# Mutating a nanobody against an ABM domain-containing protein

The target, an ABM domain-containing protein from Gammaproteobacteria: MSYQLLVEFNVKPEKLADFVEIMQGAKSAIAGAAGCNGVQVLVSEDQPNKIVLSEHWATKEQHEDYAEAMRASGAMDKMAEFLQELPVSETFLIR

The starting nanobody binder: QVQLVESGGGLVQAGGSLRLSCVVSGSVSSSNNYGWYRQAPGKQRELVAAILSDGVTLYVDSVKGRFTISKDNAKKTVYLQMNSLKPEDTADYFCNLAGRGGGAINVWGQGTQVTVSS

Backbone model:
Amino acid sequence: MSYQLLVEFNVKPEKLADFVEIMQGAKSAIAGAAGCNGVQVLVSEDQPNKIVLSEHWATKEQHEDYAEAMRASGAMDKMAEFLQELPVSETFLIR
Amino acid sequence: QVQLVESGGGLVQAGGSLRLSCVVSGSVSSSNNYGWYRQAPGKQRELVAAILSDGVTLYVDSVKGRFTISKDNAKKTVYLQMNSLKPEDTADYFCNLAGRGGGAINVWGQGTQVTVSS
């Protein structure tokens, strides 16, 4: 069963422009990954420092494979420098 | 409800290592994310490292390559391995849990003090 992952980032105001650019790169990488059926970078209208990365995966296993590859490569390791807070994640089943 | 208890802090000389533990009790969601923050005297609390529910890890530049965050699901424990410690790492270290499901939204531990002497 396919699912949607939402990852909410609360970004330091002075780093917002750089973070959005990083998210465009992440969007491109995720879009090319096996099992990705869509990905969006969302900016909150009322809270411009709140960014949501929304990912549609065909299977949980394919998402987990991508996440492991990202962890192993260290590609996202320095992203915490941009954040005020720990990201918040939630997964949804797609009916 | 959910509680986080940190341990492993202490006094260590520069260049040394410490391993912080954060024991999680209570009902948690598999979607929860965990992080370590630190707060030096007179400074704002800052996120240092995070481990997301999918296993992705994040670090600030100042600790990348020296600190490693990890999680043991069987022991319900989050770790921060701190190597090559510097006096600038001196702070209170806090474990944090973030999530929307499972009843826990934002939970903090009481902290553990790390002091790195030169």

The site spans target helices (including H63, A67 and M76 to E81), a loop (L83 to P87) and strands (including L5, E8 and V88 to T91). Numbering is sequential along each chain.

All structures and changes in binding are computed, not measured. Each mutant is made from the working design, the best so far.

## A98G

Does A98G affect binding? It seems to: predicted binding weakens. In CDR3, A98 rests against target L86, which glycine hardly reaches, so the lost methyl group probably matters.

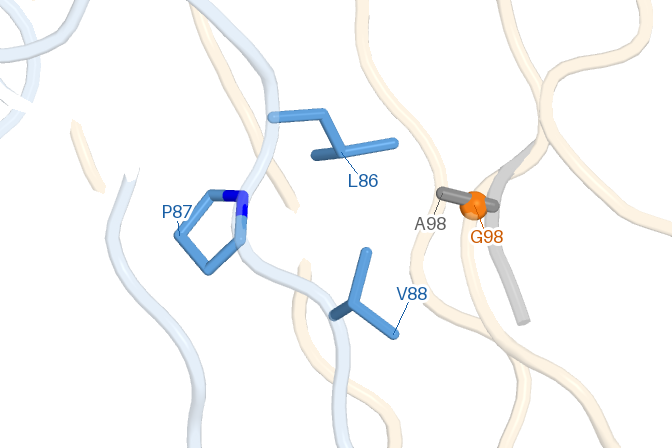
A98G beside target L86, P87 and V88, with the old side chain gray, the new orange and the target blue. Throughout, dashed lines are the polar contacts of just the one model drawn; some don't hold up in repeat predictions, and the text doesn't count them.

## L52F

Does L52F make the association less stable? Yes, it is predicted to be far less stable. L52 in CDR2 lies against target P87, whereas the mutant cannot be placed reliably. The ring may be too bulky here.

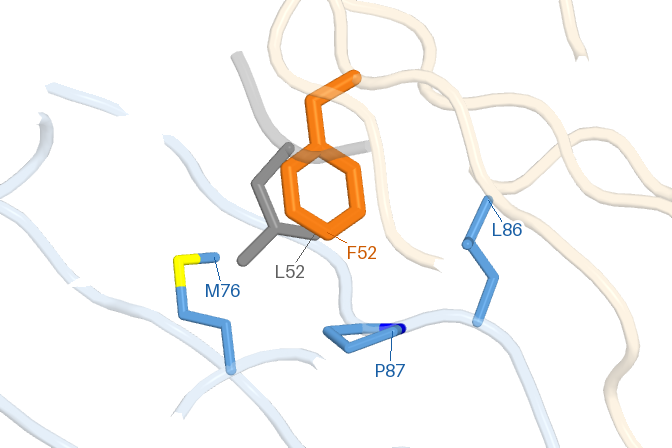
L52F with target M76, L86 and P87.

## S53M

How does S53M compare with the working design in affinity? It is predicted to do better. In CDR2, serine only grazes target S89, while methionine lies across S89 and T91, probably burying more strand surface. Binder R100 also gains contact with target E90. S53M is kept.

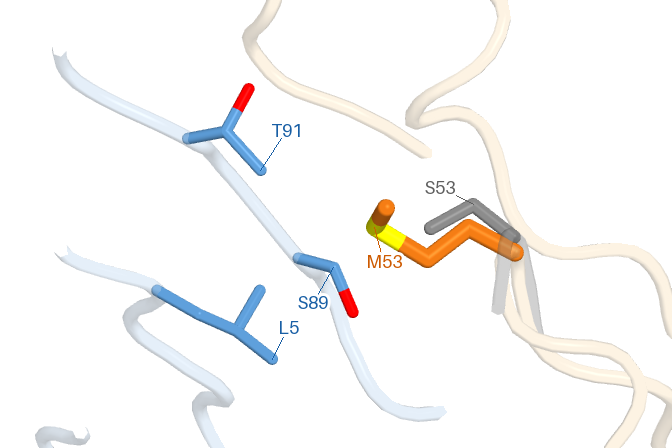
S53M with target L5, S89 and T91.

## N96Y

Would you expect N96Y to destabilise the complex? Yes, the predicted loss is large. In CDR3, tyrosine presses on target L86, which asparagine only brushes, but binder L47 loses target L83. The ring may crowd the neighbouring interface.

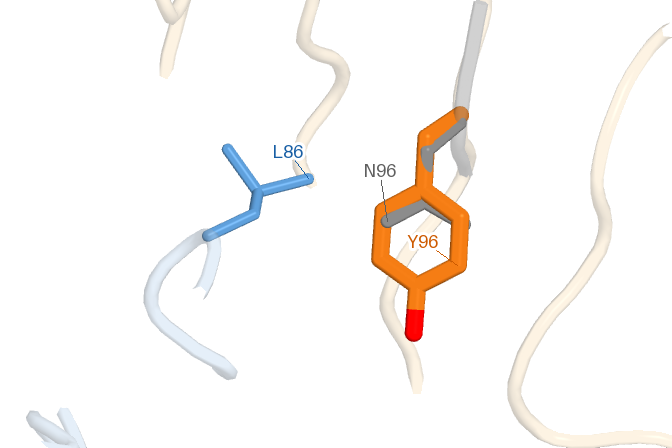
N96Y with target L86.

## M53V, L58I, Y59I and L97F

Does a mutant with M53V, L58I, Y59I and L97F bind better or worse? Far worse, by prediction. Beforehand, binder M53 covers target S89 and T91, binder L58 sits between the target's helix and loop, binder Y59 holds target D77, and binder L97 skims target L86. No dependable arrangement emerges afterwards, and no single mutation can be blamed.

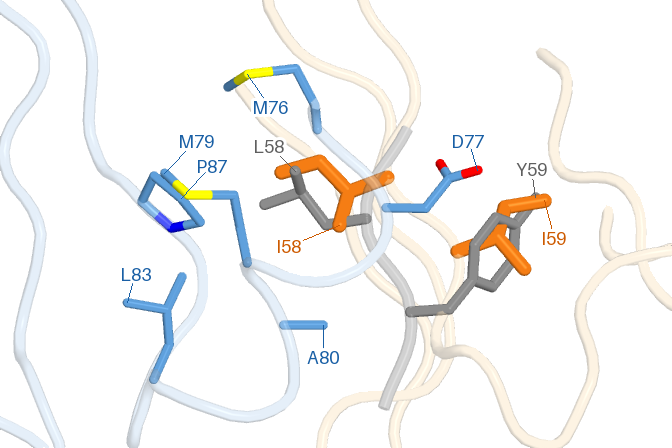
L58I and Y59I with target M76, D77, M79 and A80.

## L52F, M53Y, G55Q and Y59V

Do L52F, M53Y, G55Q and Y59V affect binding? Apparently so: computed binding weakens greatly. The old CDR2 residues meet target P87, S89, T91 and D77, and faintly R71; the mutant's placement is uncertain. L52F, harmful alone, could account for this, leaving the others unjudged.

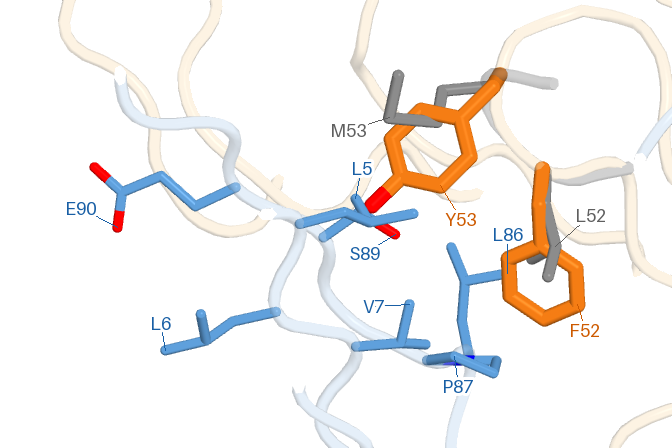
M53Y and L52F, overlaid on the earlier pose, with target L5, L86, P87 and S89.

## L58M

Does L58M make the association less stable? No, it is modelled as more stable. This CDR2 position keeps target M76, M79 and A80 and gives up P87. The contacts alone don't explain the gain, though flexible methionine may fit the helix more comfortably. L58M joins S53M in the working design.

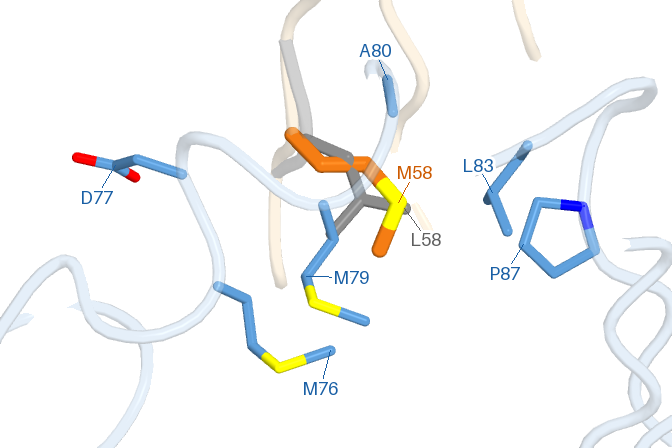
L58M with target M76, M79, A80 and P87.

## L52A

How does L52A compare with the working design in affinity? It is predicted to fall far short. Without leucine against target P87, no trustworthy binding arrangement appears. Since phenylalanine also fares badly, this spot seems to need a close match in size.

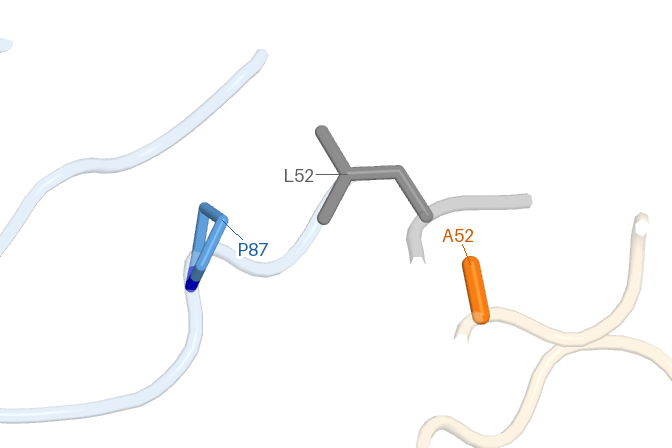
L52A with target P87.

## M53T

Would you expect M53T to destabilise the complex? Yes, modelled stability falls. Methionine covers target S89 and T91, but threonine scarcely meets S89, probably because it is too short.

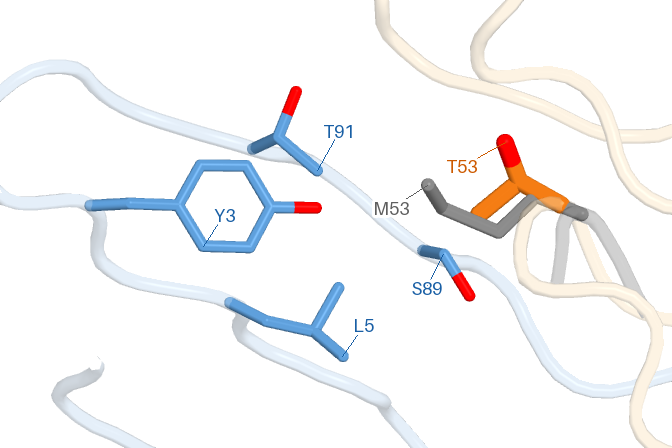
M53T with target Y3, L5, S89 and T91.

## S31T, M53F, V56I and A98K

Does a mutant with S31T, M53F, V56I and A98K bind better or worse? Better, by prediction. Binder F53 keeps target S89 and T91 and adds L5 and H63, bridging strands and helix. Binder I56 reaches target A67 as well as M76. Binder K98 retains target L86, adds V88 and forms a salt bridge with E85. In CDR1, T31 stays as peripheral as serine. Fuller packing plausibly helps, though no mutation is isolated. All four are carried forward.

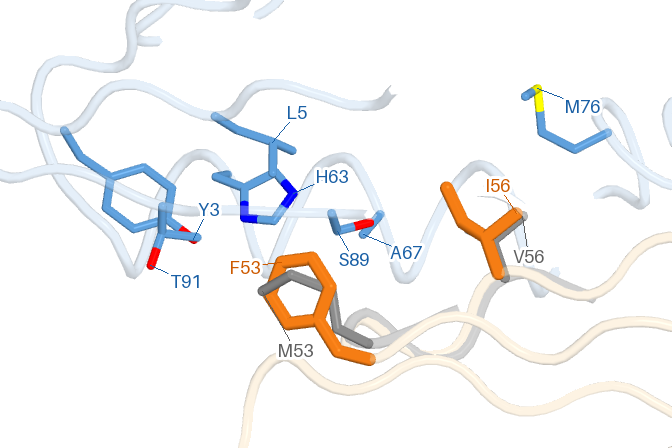
M53F and V56I with target L5, H63, A67, M76, S89 and T91.

## K98V

Does K98V affect binding? It doesn't appear to in the prediction. Valine loses the salt bridge to target E85 but still contacts L86 and V88, suggesting that packing matters more than charge here. The working design keeps K98.

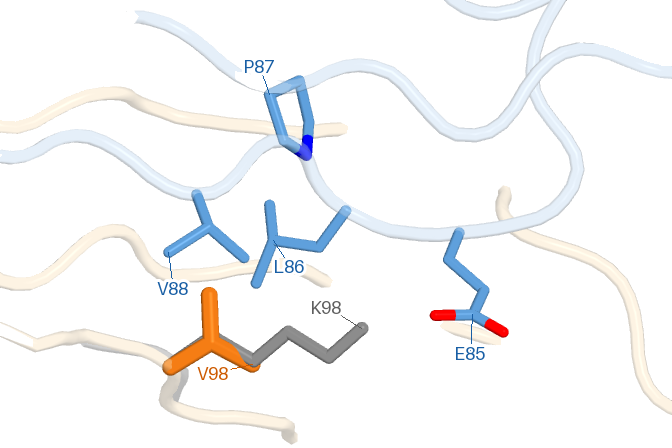
K98V with target E85, L86, P87 and V88.

## A50N

Does A50N make the association less stable? Yes, computed stability drops. In CDR2, asparagine meets target L86 more fully than alanine does. Binder L47, however, trades target L83 and L86 for A80, and binder D61 loses packing against target E81, although binder M58 gains target M76. A larger, polar group may disturb this hydrophobic patch.

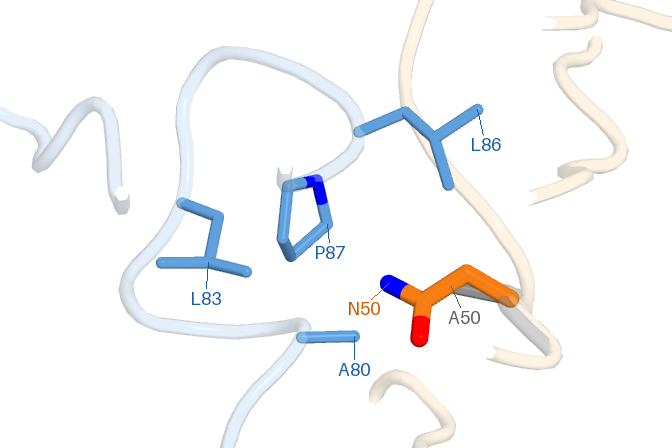
A50N with target A80, L83, L86 and P87.

## M58D

How does M58D compare with the working design in affinity? It is expected to fall far short. Methionine rests on target M79 and A80. Aspartate contacts target D77 to A80 and hydrogen-bonds to the backbone of K78, M79 and A80, but binder Y59 loses its backbone bond to target D77. That loss and the cost of burying a charge probably outweigh the new bonds.

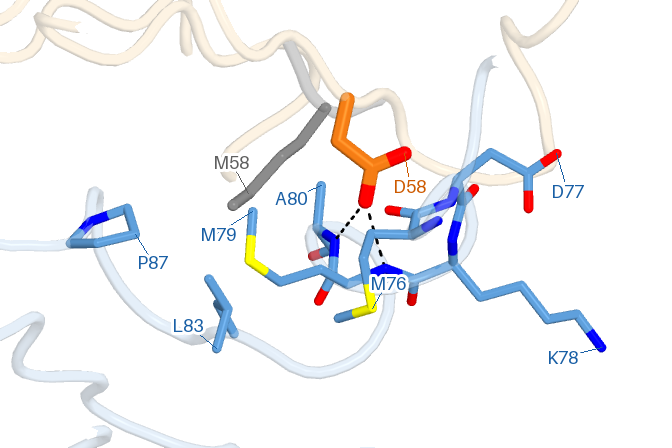
M58D with target D77, K78, M79 and A80.

## N33D, F53D, Y59G and R100K

Would you expect N33D, F53D, Y59G and R100K to destabilise the complex? Yes, severely, by prediction. Binder position 33 loses its hydrogen bonds to target P87 and S89, position 53 its packing, position 59 its bond to target D77, and position 100 its salt bridge to target E8. The binder shifts, gaining contacts at target R71 and E85 but losing others at H63, L83 and P87. The individual costs cannot be separated.

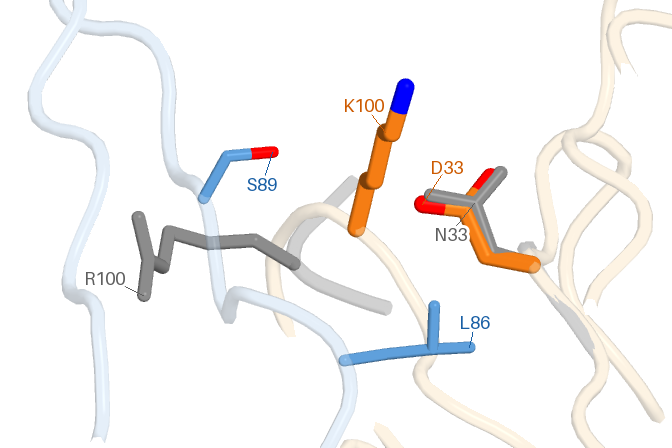
R100K and N33D with target L86 and S89, the old binder overlaid on the mutant's pose.

## V28T, N32S, G102E and A104L

Does a mutant with V28T, N32S, G102E and A104L bind better or worse? Neither: predicted binding is about the same. Binder positions 28, 32 and 102 make no lasting contact before or after. Binder L104 now reaches target V88 and binder T31 engages target S89 and E90, while binder L47 loses target L86. These changes may cancel out, and none is kept.

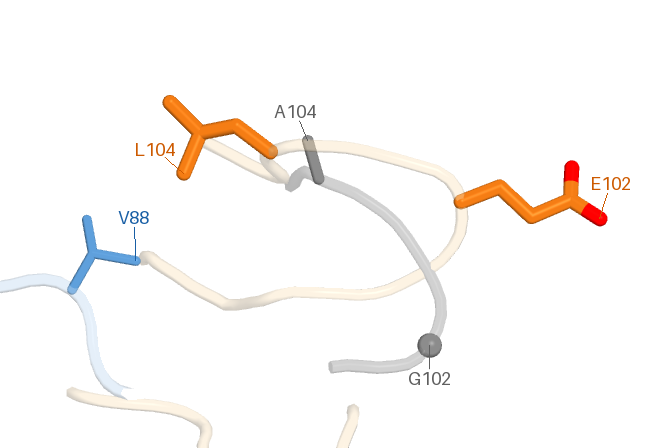
A104L and G102E with target V88.

## D54L, I56G, Y59G and G101T

Do D54L, I56G, Y59G and G101T affect binding? They seem to: modelled binding weakens sharply. Binder L54 loses aspartate's hydrogen bond to target H63, instead touching E64 and bonding through its backbone to R71. The new glycines give up packing against target A67, M76 and D77, though the backbone bond to D77 survives. Binder T101 loses a faint contact with target E90, and packing elsewhere on target H63, E81 and L83 disappears. Stripping CDR2 side chains is a plausible cause, but none is tested alone.

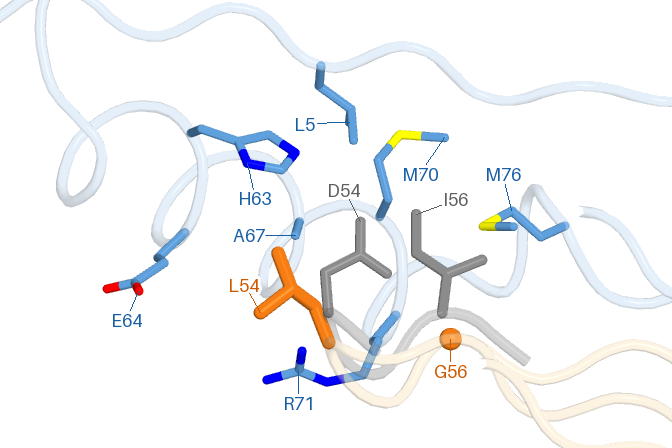
D54L and I56G with target H63, E64, A67, R71 and M76.

## The resulting design

The overall best carries S31T, S53F, V56I, L58M and A98K, and is predicted to bind far better than the start, with a confidently modelled interface.

Its sequence: QVQLVESGGGLVQAGGSLRLSCVVSGSVSSTNNYGWYRQAPGKQRELVAAILFDGITMYVDSVKGRFTISKDNAKKTVYLQMNSLKPEDTADYFCNLKGRGGGAINVWGQGTQVTVSS

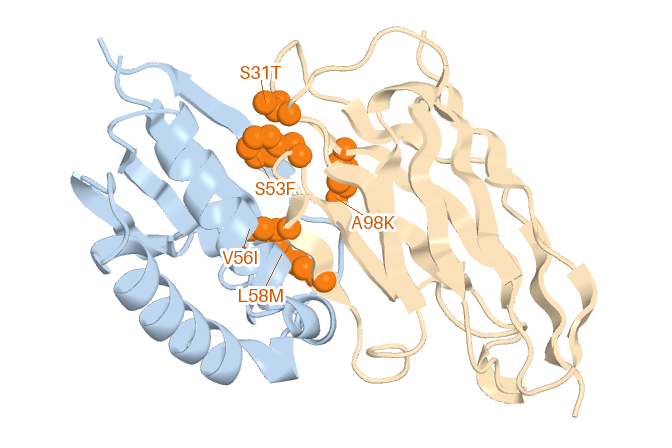
The whole complex, with the target pale blue, the binder pale orange and side chains that differ from the start as orange spheres.

## What this target wants

The predictions favor well-fitted hydrophobic side chains in CDR2: leucine at 52 against target P87, methionine at 58 against target M79 and A80, and a long nonpolar residue at 53 across target S89 and T91. Methionine at 53 helps alone; phenylalanine there and isoleucine at 56 are supported only in combination. At binder position 98, either lysine or valine covers target L86 and V88.

The favored design also keeps binder Y37 and L47 on target L86, and polar links from binder N33 to target P87 and S89, binder D54 to target H63, binder Y59 and K64 to target D77, and binder R100 to target E8. None of these is tested singly.

The predictions argue against phenylalanine or alanine at binder position 52, short polar residues at 53, aspartate at 58, glycine at 98, and crowding target L86 with asparagine at 50 or tyrosine at 96.